Minibinder design against ribosome maturation factor RimM

Target, RimM from Bacillota (possibly a single domain): MRPDFITVGEIVAPHGYRGALKVLPLTDFPERFLGMKEAMVLLKGRRTTYTVKRARLHGKFVLLELVGVERMEEAEALRGGLVQVPREEVYPLPPGHYYIFDLIGMEVFTEEGAFLGKIEAVLSTRANDVFSVRSPEGKEILIPALKTVVCSVDVPGRKMTVKLPEGLL

Starting binder, 72 residues: MEIFVSVNEDGDIVVDVRDDDGKQVLYIVLKGILPDVRRIRIVSSDDFYRVEFYDKDDELLVRVTNGLQPLQ

In the starting model, the binder's C-terminal tail lay along target Tyr98 to Ile104, held by backbone hydrogen bonds and by side chains set against a largely hydrophobic surface. The binder's strands met the target around Leu24 and Leu26 and from Glu120 to Ser124. Binder Arg41 and Asp55 formed salt bridges with target Glu10 and Arg126, respectively.

All structures and changes in binding were predicted by computation, and none was confirmed by measurement. Each trial mutated the best design so far, called the parent, and was compared with it.

1. Y27W+R41V+G67F changed binder Tyr27, whose backbone hydrogen-bonded to target Arg134; Arg41, which paired with target Glu10 and rested on Leu24; and Gly67, which shared a backbone hydrogen bond with target Phe101. Checked in silico, the variant looked like a wash, and the parent stayed. Trp27 only grazed target Glu120 and Arg134, Val41 made no steady contact, and Phe67 lay against target Thr7. Binder Leu26 also lost its contact with target Ala121, and binder Arg50 its hydrogen bond to target Leu26. The new aromatic packing may have offset these losses.

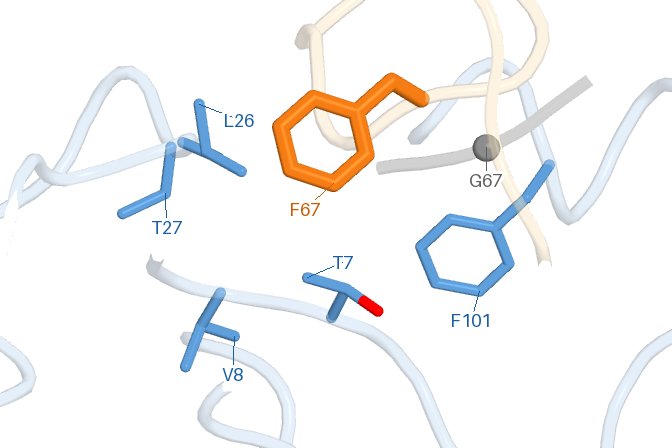
G67F near target Thr7, Val8, Leu26, Thr27 and Phe101, with the old residue in gray, the new in orange and the target's residues in blue. The close-ups each come from a single predicted structure, whose polar contacts are dashed; the description keeps to bonds found in a majority of the models.

2. L71K replaced a tail leucine that touched target Leu103, Asp129 and Phe131 and shared a backbone hydrogen bond with Tyr98. The variant showed improved predicted binding to the target and became the parent. Lys71 kept the backbone bond, lay against target Ile100, Leu103 and Asp129, and formed a salt bridge with Asp129. Binder Gln72 gained contact with target His97, while binder Pro70 lost contact with target Tyr99. Lysine probably helped in this setting because its long chain preserved some packing while its charge met the aspartate.

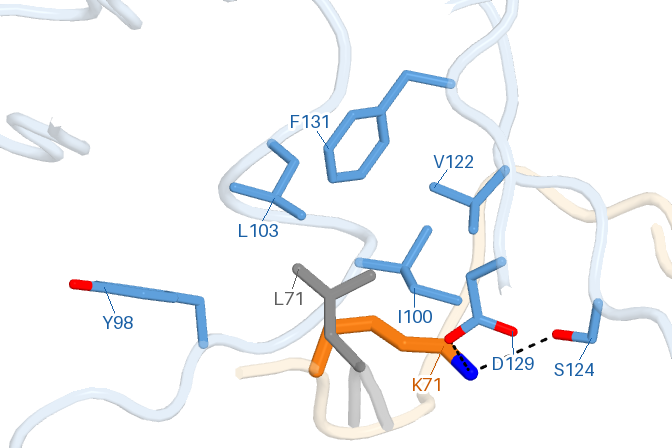
L71K with target Tyr98, Ile100, Leu103, Asp129 and Phe131.

3. E2K+S44A+L68D changed binder Glu2, which had no steady target contact; Ser44, which grazed target Leu82; and Leu68, which sat among target Ile6, Val8, Thr27, Tyr99 and Phe101. The variant's predicted affinity sank far below the parent's, and it was dropped. No reliable model of the complex emerged. Putting a charge in a hydrophobic patch may have been costly in this parent, but the trial did not separate the three mutations.

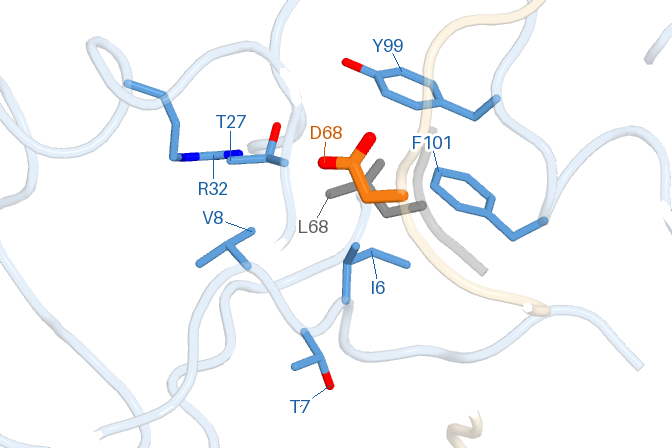
L68D with target Ile6, Val8, Thr27, Arg32, Tyr99 and Phe101.

4. L26S+Y49R+Q72L changed binder Leu26, which touched target Ala121; Tyr49, which hydrogen-bonded to the backbone of target Glu120; and Gln72, which rested on target His97. Computed binding by the variant trailed that of the parent, which was kept. The binder's placement was uncertain, so lost packing or a lost hydrogen bond remained only possible causes.

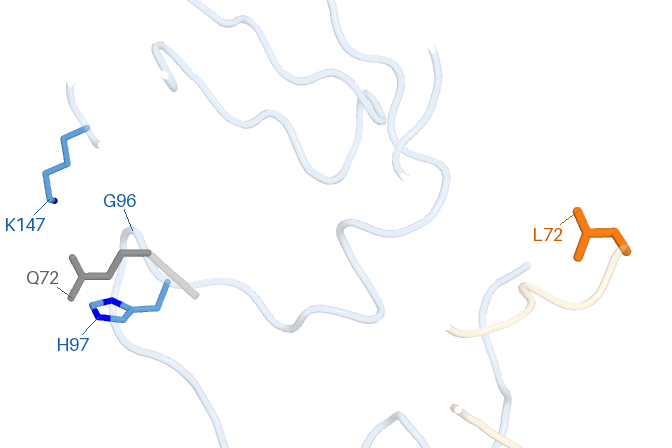
Q72L, laid onto the parent's pose, with target Gly96, His97 and Lys147.

5. R41K+R50L+R63V replaced three binder arginines. Arg41 contacted target Glu10 and Leu24, Arg50 lay against target Leu26 and hydrogen-bonded to its backbone, and Arg63 shared a backbone hydrogen bond with target Ser124. The computed verdict was strongly destabilizing for binding, and the parent stayed. The variant could not be placed with confidence. Leucine cannot donate a side-chain hydrogen bond and lysine has less reach than arginine, either of which may have contributed.

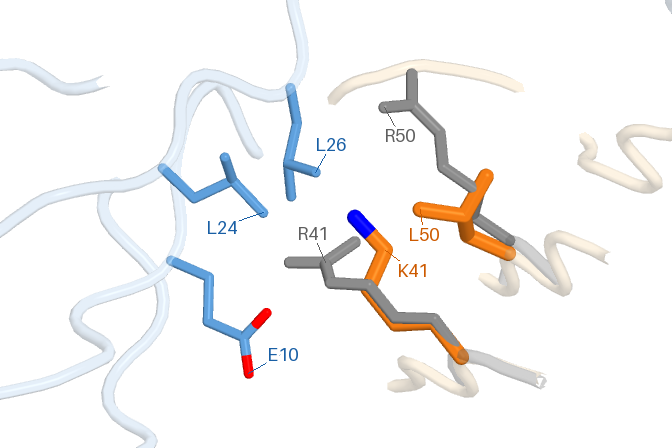
R41K+R50L, laid onto the parent's pose, with target Glu10, Leu24 and Leu26.

6. I28F+D55W+V62I changed binder Ile28, which touched target Leu123 and Glu140; Asp55, the partner of target Arg126; and Val62, which brushed target Ser124. Checked in silico, it looked like a large downgrade and was discarded. Its contacts could not be read reliably. Tryptophan would have removed the salt bridge, and two bulky rings may have been hard to fit.

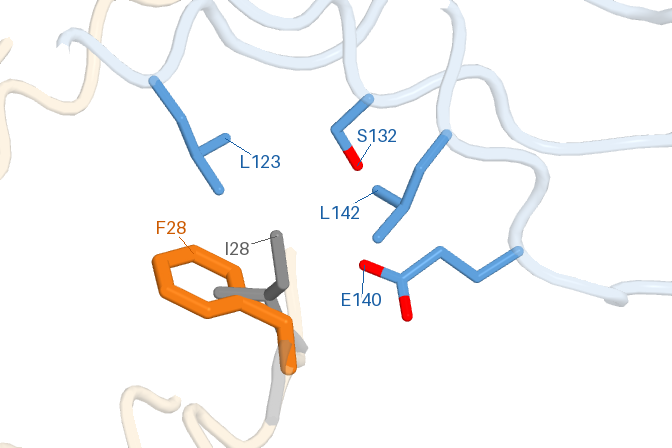
I28F, laid onto the parent's pose, with target Leu123, Ser132, Glu140 and Leu142.

7. L68D, on its own, replaced the binder leucine lying among target Ile6, Val8, Thr27, Tyr99 and Phe101. The variant showed reduced predicted binding and was not kept. It gave no dependable structure, but it isolated a cost for Asp68 in the parent carrying Lys71. With that tail, the aspartate perhaps found nothing to repay the loss of hydrophobic contact.

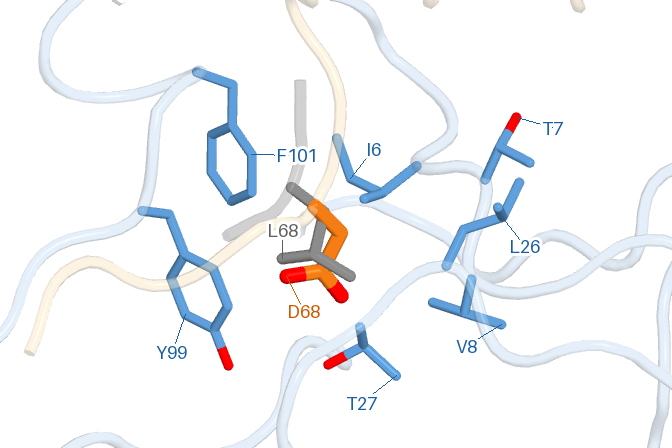
L68D with target Ile6, Val8, Leu26, Thr27, Tyr99 and Phe101.

8. R41H+D55S+L68W changed binder Arg41 and Asp55, the partners of target Glu10 and Arg126, and Leu68 in the patch around target Phe101. The variant's modelled affinity fell below the parent's, so the parent remained. How it sat on the target was unresolved. Both salt bridges were probably weakened or lost, and tryptophan may have crowded the patch.

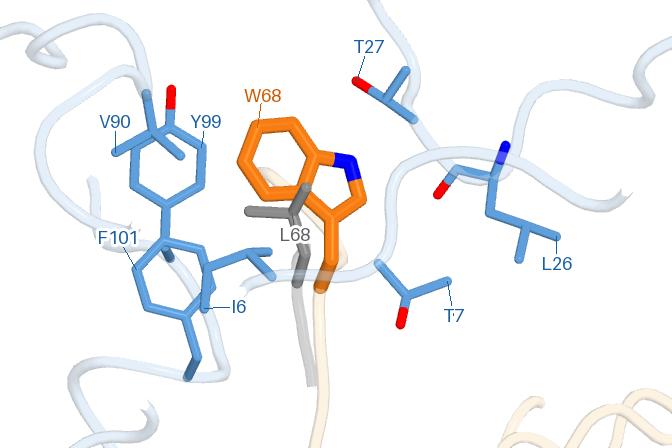
L68W with target Ile6, Thr27, Val90, Tyr99 and Phe101.

9. L30I+R63L+L68F changed binder Leu30, which lightly touched target Leu123; Arg63, backbone-bonded to target Ser124; and Leu68 in the same hydrophobic patch. Predicted binding trailed that of the parent by a wide margin, and the variant was dropped. There were no trustworthy contacts to explain this. A rigid ring may have fitted poorly at position 68, though the other mutations could equally have been responsible.

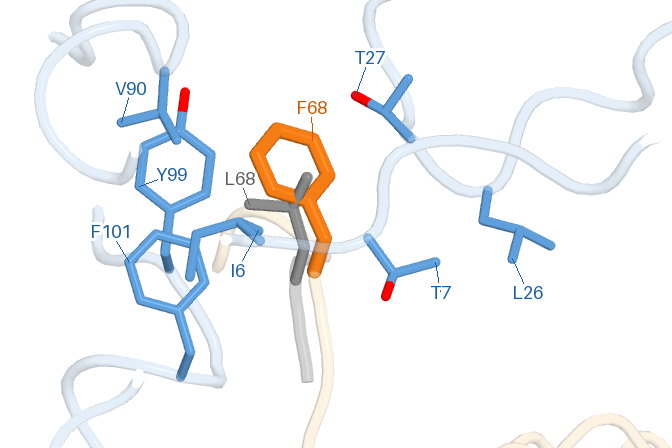
L68F with target Ile6, Thr27, Val90, Tyr99 and Phe101.

10. I28L+Q69I+K71L changed binder Ile28, which touched target Leu123 and Glu140; Gln69, which lay against target Ile100 and shared a backbone hydrogen bond with it; and Lys71, the partner of target Asp129. The predicted verdict was strongly destabilizing for binding, and the parent stayed. The binding mode was unclear. The tail had given up two polar side chains, but the loss could not be assigned to any one mutation.

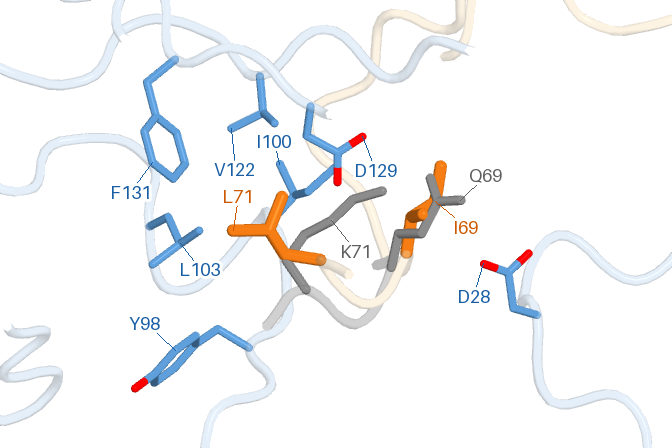
Q69I+K71L with target Asp28, Tyr98, Ile100, Leu103, Asp129 and Phe131.

11. I28S+R41S+L61Q changed binder Ile28, beside target Leu123 and Glu140; Arg41, beside target Glu10 and Leu24; and Leu61, which skimmed target Ser124, Thr125 and Arg126. In silico it looked like a downgrade, and it was set aside. No convincing complex was obtained. The short serines probably could not replace the packing and salt bridge of the longer side chains.

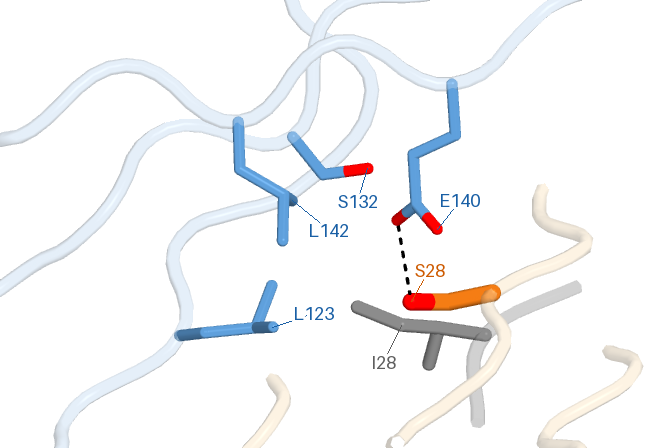
I28S with target Leu123, Ser132, Glu140 and Leu142.

12. Q69Y replaced the binder glutamine that rested on target Ile100 and shared a backbone hydrogen bond with it. The variant showed reduced computed binding, and the parent was retained. Its position on the target was uncertain. Gln69 had also hydrogen-bonded to target Asp28 in the starting model, so a flexible amide may have suited this spot better than tyrosine or the isoleucine of trial 10.

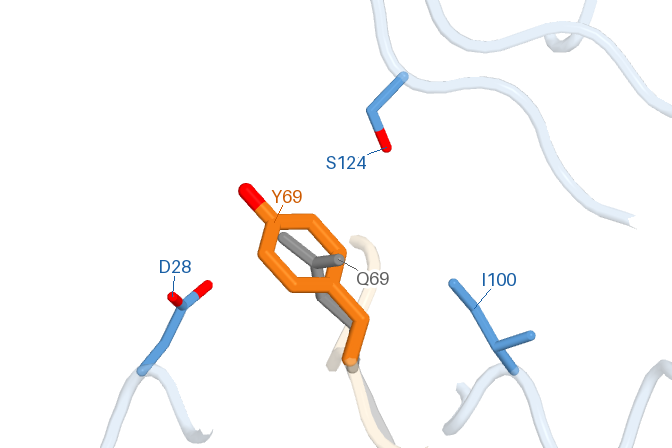
Q69Y with target Asp28, Ile100 and Ser124.

13. E2K+L68D+K71L changed binder Glu2, without steady target contact; Leu68, among target Ile6, Val8, Thr27, Tyr99 and Phe101; and Lys71, which touched target Ile100 and Leu103 and paired with Asp129. The variant's predicted affinity rose far above the parent's, and it became the new parent. Lys2 made no steady contact. Asp68 lay against target Ile6 and Thr27 and hydrogen-bonded to Thr27. Leu71 kept the backbone bond with target Tyr98 and touched Leu103, Asp129 and Phe131.

The strand contacts shifted too. Binder Ile28 moved from target Leu123 and Glu140 to Ala121, binder Leu26 and Leu30 settled against target Glu120 and Leu123, respectively, and binder Tyr49 lost its hydrogen bond to target Glu120. L68D had fared poorly alongside Lys71, with or without E2K, so the mutations probably depended on one another. One possibility was that Leu71 seated the tail so that Asp68 could bond to target Thr27. The contacts explained neither the size of the gain nor any role for Lys2.

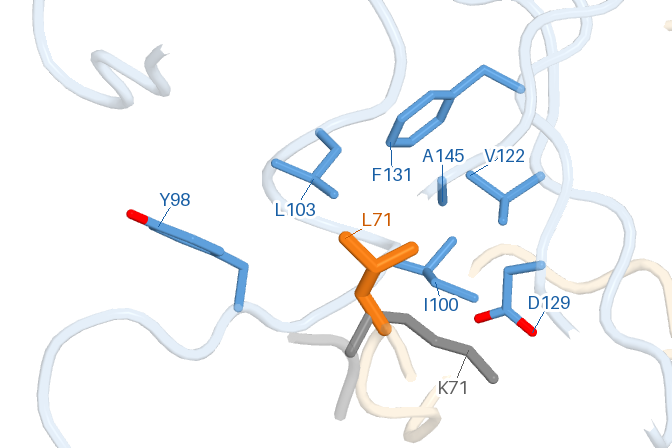
K71L with target Tyr98, Ile100, Leu103, Asp129, Phe131 and Ala145.

14. G67I replaced a binder glycine that, in the new parent, only grazed target Ile6 and Phe101. Modelled binding trailed far behind that of the parent, which was kept. The variant could not be positioned reliably. A β-branched side chain may have restricted the backbone leading into the tail. Size alone was a less likely cause, since phenylalanine had been tolerated here in the different setting of trial 1.

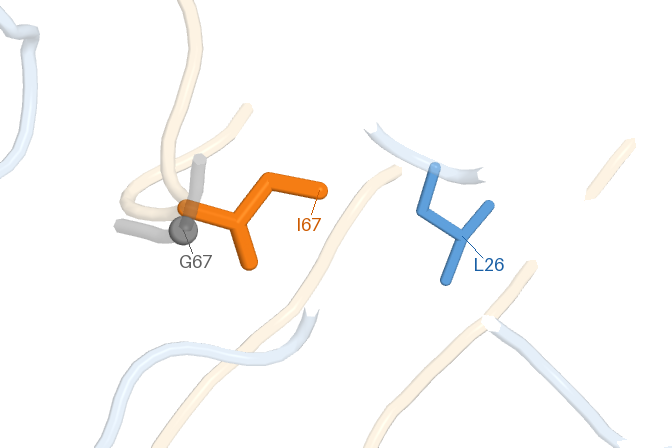
G67I with target Leu26.

15. S45L+Y49V+N66V changed three binder residues with only glancing contacts: Ser45 near target Leu42 and Leu82, Tyr49 near target Ile104 and Glu120, and Asn66 near target Phe101 and Ile104. The computed verdict was strongly destabilizing for binding, and the parent stayed. No reliable complex was predicted, and such light contacts did not explain the loss. An effect on the binder's own shape was possible.

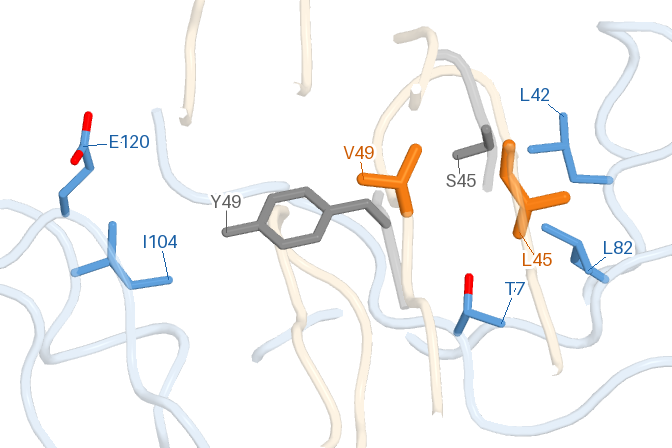
S45L+Y49V, laid onto the parent's pose, with target Thr7, Leu42, Leu82, Ile104 and Glu120.

The best design came from trial 13 and was predicted to bind far better than the start. Because position 71 had returned to leucine, it differed from the start only by E2K+L68D.

Final binder: MKIFVSVNEDGDIVVDVRDDDGKQVLYIVLKGILPDVRRIRIVSSDDFYRVEFYDKDDELLVRVTNGDQPLQ

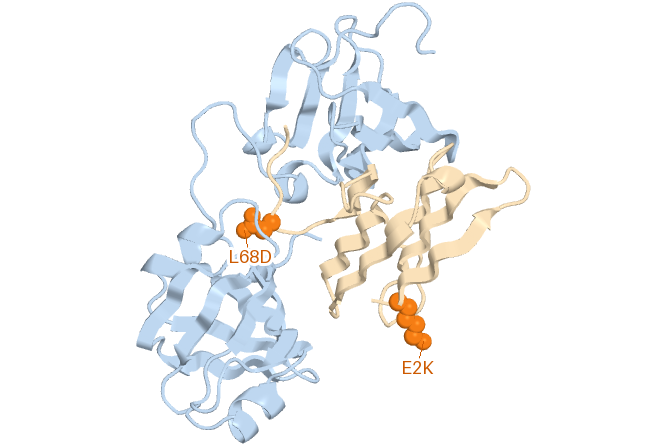
The final complex, with the target in pale blue, the binder in pale orange and the E2K+L68D side chains as orange spheres.

Overall, the predictions favored an interface carried by binder residues 68 to 72, with backbone hydrogen bonds to target Tyr98, Ile100 and Asp129. The preferred tail had a polar Gln69 by target Asp28 and Pro70 against target Phe29, Leu93 and Tyr99. Positions 68 and 71 appeared best chosen together. With hydrophobic Leu68, a lysine reaching target Asp129 was preferred, but the best design, which also carried Lys2, combined a hydrogen-bonding Asp68 with hydrophobic Leu71.

Beyond the tail, the favored design kept binder Arg41 and Asp55 opposite target Glu10 and Arg126, Arg50 on target Leu26, and the Arg63 backbone bonded to target Ser124. Aliphatic side chains at binder positions 26, 28 and 30 covered target Glu120, Ala121 and Leu123. These positions were only mutated in combinations, so their individual importance remained uncertain. The predictions argued against Asp68 with Lys71, tyrosine at 69 and isoleucine at 67, and more tentatively against aromatic rings at 68 or replacing several charged interface residues at once.